Substitutions in a minibinder against an Aquincola RelE/ParE family toxin

The starting design is an 83-residue minibinder that lays its second and third helices against a mostly helical face of the target, a type II toxin-antitoxin system RelE/ParE family toxin from Aquincola. The structures and binding changes described here are model predictions, not experimental observations.

Target sequence: MSAAARARVTATPGFARRLAEARQFMAQQDAESAPRRWARLQAQVQAVRGRLASYPAMGRPARAMDSTSVHTQAMRDALSALLASLGLHGLREVVIGRYVLLYAHDDARVVLLSLRHERQLSFRLS

Starting binder: MKKKKEVEKLFKKFEKAFEAFERRLKGNGTIDLDDFEKLMDLFFDVAESISKEEDKEKRGETYEEAFAEFLRRFDKLVDRNRR

Folding the sequences together gives this model.
Amino acid sequence: MSAAARARVTATPGFARRLAEARQFMAQQDAESAPRRWARLQAQVQAVRGRLASYPAMGRPARAMDSTSVHTQAMRDALSALLASLGLHGLREVVIGRYVLLYAHDDARVVLLSLRHERQLSFRLS
Amino acid sequence: MKKKKEVEKLFKKFEKAFEAFERRLKGNGTIDLDDFEKLMDLFFDVAESISKEEDKEKRGETYEEAFAEFLRRFDKLVDRNRR
Repeated sequence: MSAAARARVTATPGFARRLAEARQFMAQQDAESAPRRWARLQAQVQAVRGRLASYPAMGRPARAMDSTSVHTQAMRDALSALLASLGLHGLREVVIGRYVLLYAHDDARVVLLSLRHERQLSFRLS
Repeated sequence: MKKKKEVEKLFKKFEKAFEAFERRLKGNGTIDLDDFEKLMDLFFDVAESISKEEDKEKRGETYEEAFAEFLRRFDKLVDRNRR
């Protein structure tokens, strides 16, 4: 059935950089397995983009804004400024495989902000 | 050799993709991931091909230098769009 308009999903340069860094790291670890590991991550990102287009609020509220998180006040300030510049209010995260994806949203838009491996403690925005 | 010609062909394909990506980049600074992933896939194909032409001990360094150059070009593009 045709649903209501789907949210437009885009990304920041910081998200793109994290994605490129993830692939480069896979190749450095083991060049032979890197294509398969990369294809898996690409598929996971593509799948979650589809889900977010339909359900922008599906993720959990981002822990980065929680004052008890490992993220600094400087990081929280940077996130607030970024959301303001995008004109967005929601900040959420979702687990995809071994990664955690951070995004901003409203009902009409989703902007992917960063990606971290589950073993990393914090996101990088730039 | 035949491999050198294929590397040149692949590099030209990457350069055309980079130019296309630049033209599609929006003024609000956000990125279409389909465009970026296609560009990135081509880059890594080129980087792998170049690295295979090197002696074994130089392959890692050549790969890392290519990636650093890719990021440098990407960063310049992003900076131009900040105004």

A binder loop hydrogen-bonds, backbone to backbone, with target strand residue A11. Nonpolar binder side chains cover target P13, F15, A16, L19 and A20, while binder D34 and D75 form salt bridges with target R49 and R17, respectively.

Trial 1 is I31S+M40Q+F44M+V78A. Binder I31 makes that backbone bond and, like V78, touches target P13; M40 meets target L19, A20 and W38, and F44 meets target R23 and Q24. Predicted affinity falls sharply, and the variant cannot be placed reliably. Losing so much nonpolar surface may be responsible, though no single substitution can be blamed.

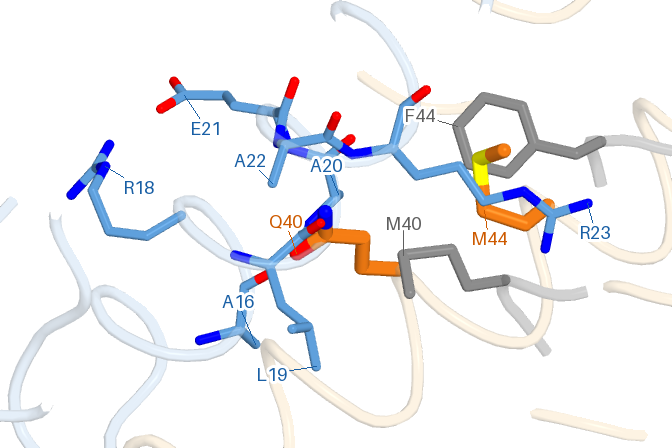
M40Q and F44M on the earlier pose near target L19, A20 and R23, with old side chains gray, new ones orange and target residues blue. The close-ups each come from a single predicted structure, whose polar contacts are dashed; the text follows the consensus of the predictions, so the two can differ.

Trial 2, I31W+D34Q+D75W+V78E, replaces the same two neighbors of target P13 and the aspartates paired with target R49 and R17. It ranks far lower, with no dependable pose. Neutralizing both salt bridges while putting bulk and charge beside the proline is a plausible cause.

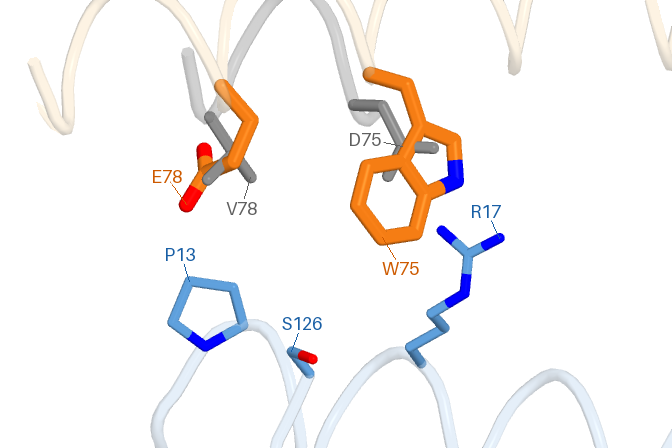
D75W and V78E overlaid on the earlier pose beside target P13 and R17.

Trial 3 tries E37F+Y63F+F70Y+D75E. Binder E37 grazes target L19, Q42 and V45, Y63 rests on target A27, F70 brushes target A20, and D75 pairs with target R17. The combination is computed to be strongly unfavorable. F37 gains packing against target L19, W38, Q42, V45 and Q46, but F63 and Y70 hold no contact and E75 only skims the arginine. The added packing apparently cannot offset the losses.

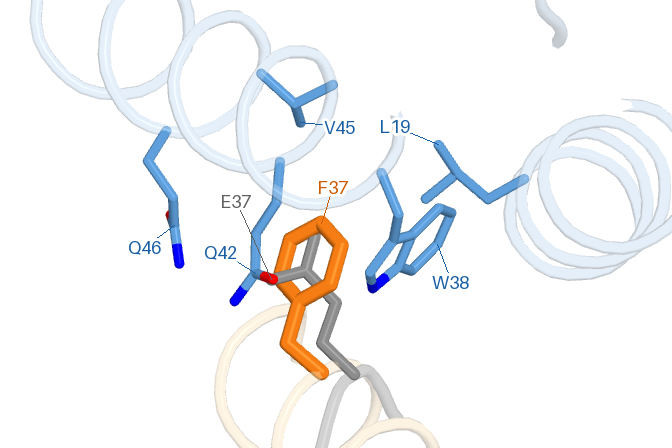
E37F among target L19, W38, Q42, V45 and Q46.

Trial 4 is M40L alone, in the second helix, where the methionine lies against target L19, A20 and W38. Predicted affinity rises, and this variant becomes the incumbent, the design that subsequent trials build on. L40 keeps target A20 and W38 but gives up L19. The contacts alone do not explain the gain; perhaps the less flexible leucine pays a smaller price to settle there.

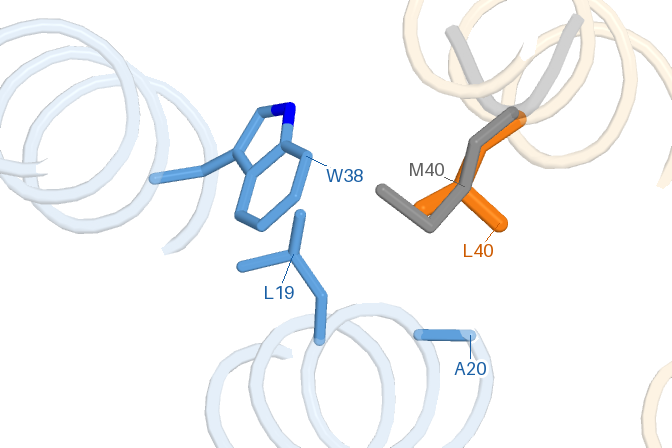
M40L beside target L19, A20 and W38.

Trial 5, R82S, changes a third-helix residue with no lasting target contact. Predicted affinity is essentially unchanged, and the incumbent stays. The serine is equally uninvolved.

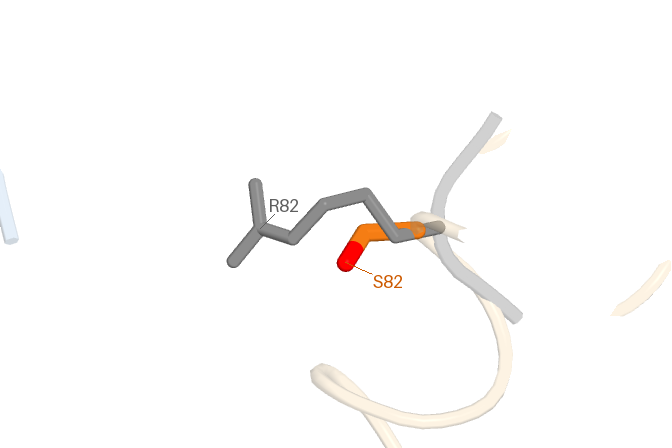
R82S, with no target residue close enough to draw.

Trial 6 combines E48A+Y63S+F67D+V78D. In the incumbent, E48 is free of the target, Y63 touches target Q24 and A27, F67 covers target A20, E21 and Q24, and V78 meets target P13. The variant is predicted to bind much more weakly. None of the new residues holds a contact, and the binder shifts, bringing its first-helix F11, F14 and F18 onto the target. Making the third helix's face polar probably undoes the original fit.

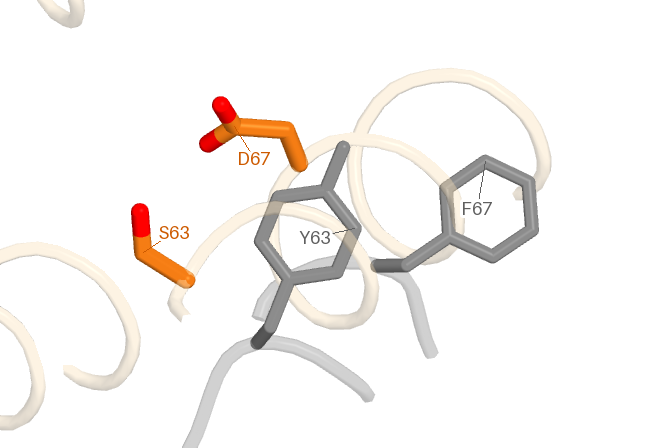
F67D and Y63S, with the old binder overlaid on the new pose and no target residue near enough to draw.

Trial 7 is E48D, shortening that unengaged second-helix glutamate. It ranks level with the incumbent and is not kept. D48 just reaches target R23, seemingly too lightly to matter.

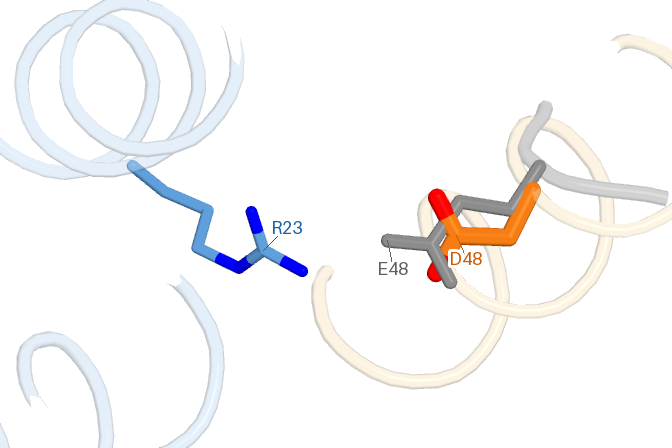
E48D near target R23.

Trial 8 makes G29F+L33F+E64H+F67L. Binder G29 skims target A11, T12 and P13; L33 sits against target A11, F15 and R49; E64 hydrogen-bonds to target Q28; and F67 spans target A20, E21 and Q24. Predicted affinity is far lower. F29 finds target L86, F33 trades target A11 for L19 and V45, and H64 bonds to target Q24 and Q28. However, L67 retains only target Q24, and binder I31 and E37 lose target P13 and L19. The new contacts may come at the expense of more useful ones.

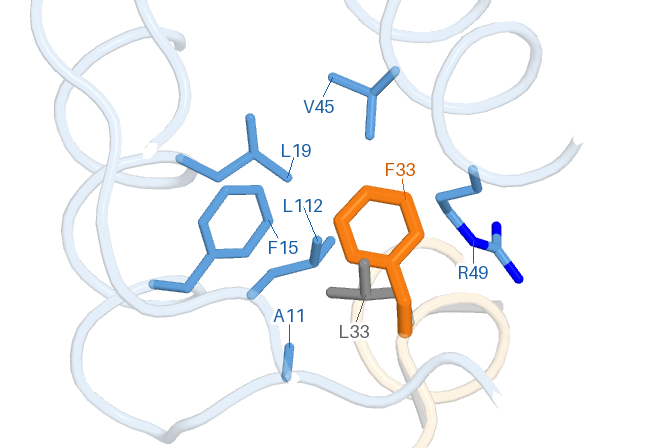
L33F among target A11, F15, L19, V45 and R49.

Trial 9, F74A, removes a third-helix ring that lies on target P13 and A16. Predicted affinity falls steeply, and no trustworthy pose emerges. This lone substitution suggests that the ring is an anchor: proline and alanine offer a low, nonpolar surface that a methyl group is too small to cover.

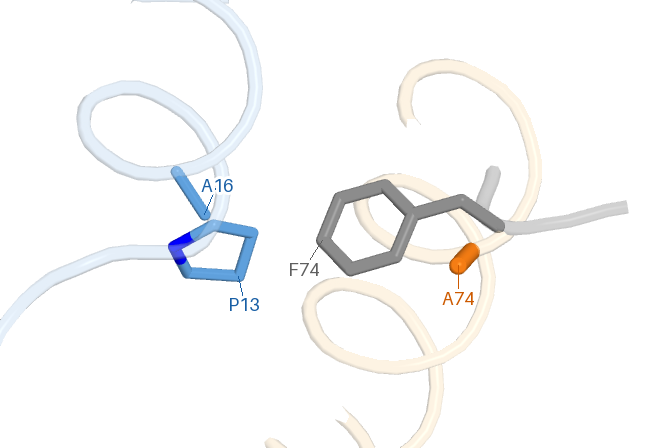
F74A overlaid on the earlier pose, next to target P13 and A16.

Trial 10 is K12R+F14L+T30L+V78L. Binder K12 and F14, in the first helix, do not engage the target; loop residue T30 touches target T10, and V78 touches target P13. The variant is predicted to bind more tightly and becomes the incumbent, carrying all four substitutions forward. L30 now rests on target T12 and V111, L78 keeps the proline, and R12 and L14 stay clear. Extra nonpolar coverage from L30 or L78 is a reasonable explanation, but neither is tested alone.

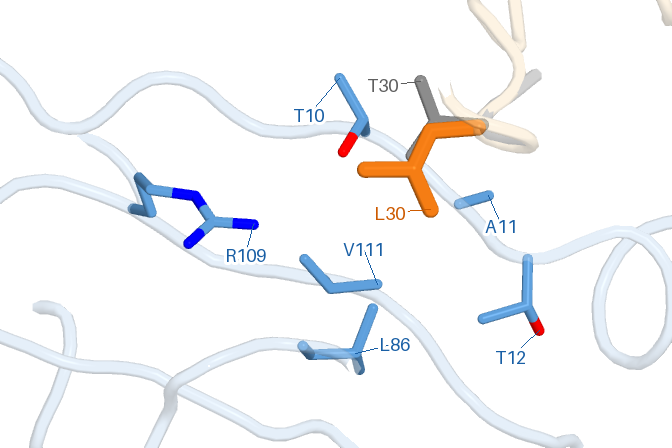
T30L near target T10, T12 and V111.

Trial 11, I31V, trims the loop residue that bonds to target A11 and touches target P13. Predicted affinity hardly moves, so isoleucine stays. Valine preserves both interactions, probably because it is similarly branched and nonpolar. Binder L30 picks up target T10 and binder E48 forms a salt bridge with target R23, without net benefit.

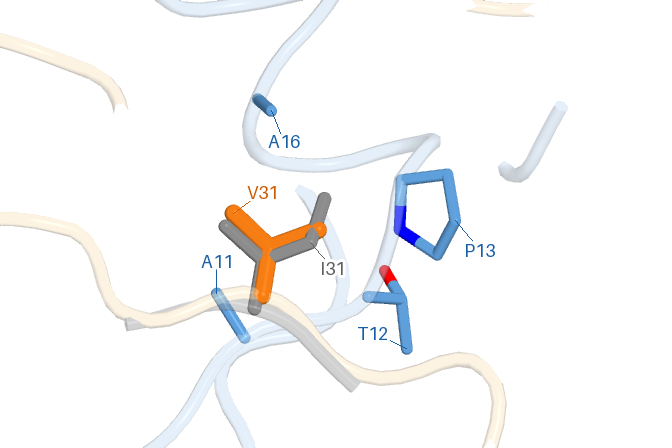
I31V beside target A11 and P13.

Trial 12 tries F21I+I31V+E54G+F67K. Binder F21 and E54 make no sustained target contact, I31 holds target A11 and P13, and F67 covers target A20, E21 and Q24. It ranks much lower. V31 keeps its contacts and adds target A16, but K67 touches only target Q24, while binder L30 loses target V111 and binder E37 loses target L19 and Q42. Since I31V alone is neutral, F67K is the leading suspect, although the other two substitutions could disturb the binder's fold.

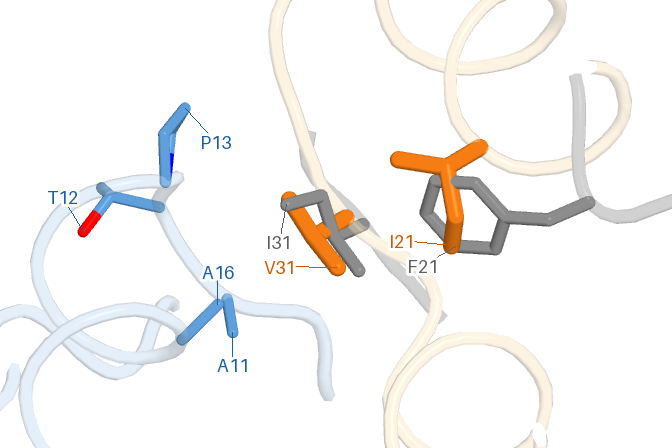
I31V and F21I, with target A11, T12, P13 and A16.

Trial 13 is G29A+I31A+D41P+Y63M. Binder G29 brushes target A11 and P13, I31 engages both, D41 hydrogen-bonds to target W38 and Q42, and Y63 grazes target Q24. The set is computed to be highly unfavorable, and its placement is uncertain. Proline cannot make the aspartate's side-chain bonds and may kink the second helix, though the loop changes could also contribute.

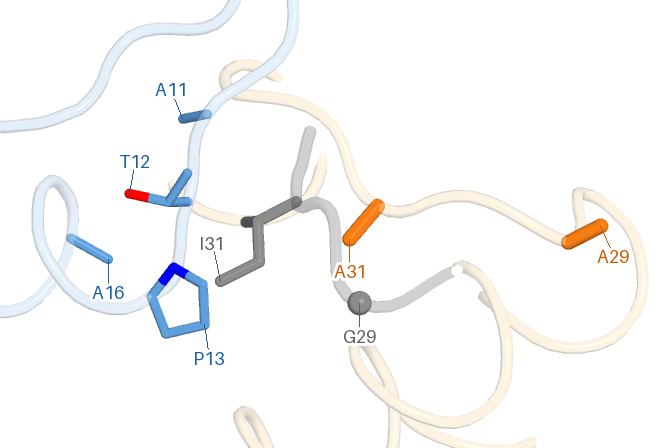
I31A and G29A near target A11 and P13.

Trial 14, F44K, replaces the second-helix ring lying along target R23 and Q24. Predicted affinity drops a long way. K44 keeps only the arginine, and binder E64 loses its bond to target Q28. A ring can cover the aliphatic stems of these polar residues, whereas lysine likely covers less and brings positive charge beside the arginine.

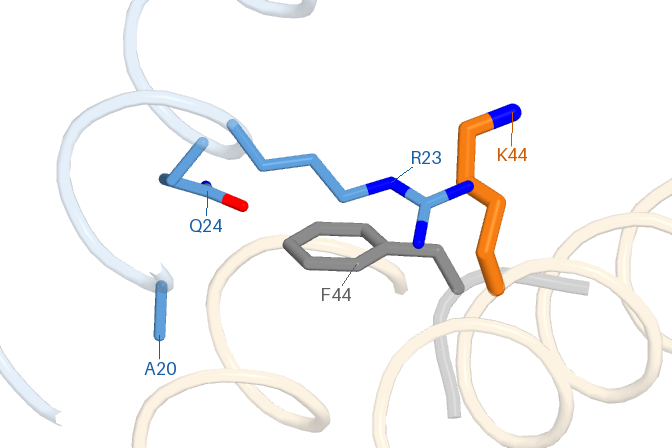
F44K beside target A20, R23 and Q24.

Trial 15 is D79R, reversing a charge at an unengaged third-helix position. The ranking is about the same, and the incumbent stands. R79 makes no stable contact either, which presumably explains the indifference.

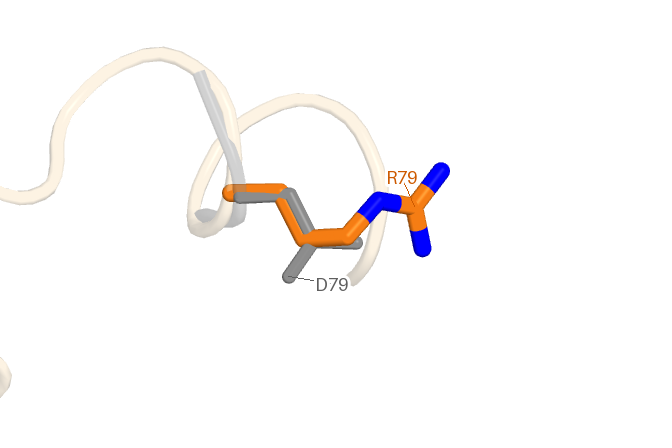
D79R, with no target residue within drawing range.

Trial 16, F67S, takes away the ring over target A20, E21 and Q24. Predicted affinity is plainly lower. S67 keeps only target Q24, and binder E37, F44 and E64 lose target L19, Q24 and Q28, respectively, although binder F70 gains target A20 and L30 gains target T10. Every replacement tried at position 67 loses target A20 and E21, suggesting that the ring's breadth matters.

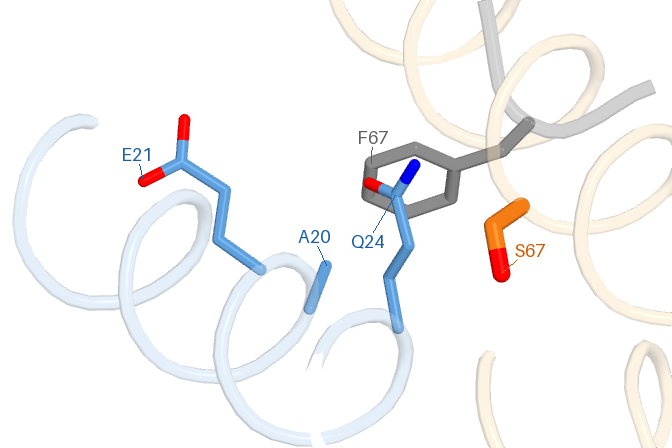
F67S near target A20, E21 and Q24.

The best design overall is the trial 10 variant, which carries K12→R+F14→L+T30→L+M40→L+V78→L. It ranks far higher than the start and has a confidently modelled interface.

Final binder: MKKKKEVEKLFRKLEKAFEAFERRLKGNGLIDLDDFEKLLDLFFDVAESISKEEDKEKRGETYEEAFAEFLRRFDKLLDRNRR

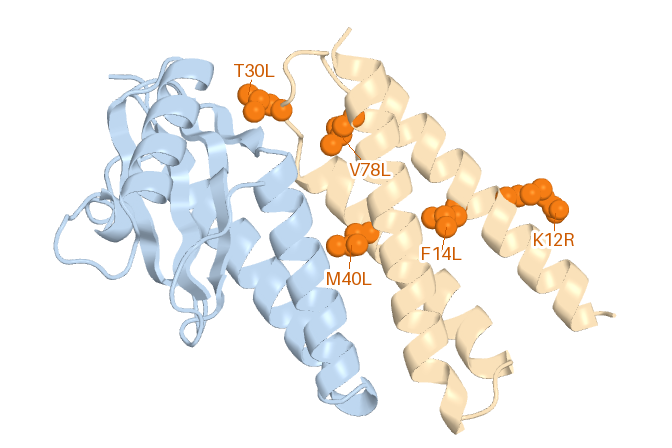
The final complex, with the target pale blue, the binder pale orange and side chains that differ from the start as orange spheres.

The predictions favor broad nonpolar coverage of the target from P13 to Q24. Single substitutions support phenylalanine at binder positions 44, 67 and 74, leucine over methionine at 40, and either isoleucine or valine at 31, where the backbone bonds to target A11. Leucines at 30 and 78 are favored only as part of a group. The best design also keeps binder L33 and F36 as nonpolar contacts, the D34 and D75 salt bridges to target R49 and R17, and hydrogen bonds from binder E37, D41 and E64, though their individual worth is untested. Binder positions 48, 79 and 82 tolerate the changes tried singly. The predictions argue against replacing the anchoring rings with small or charged residues and, less directly, against acidic residues beside target P13 or a proline within the second helix.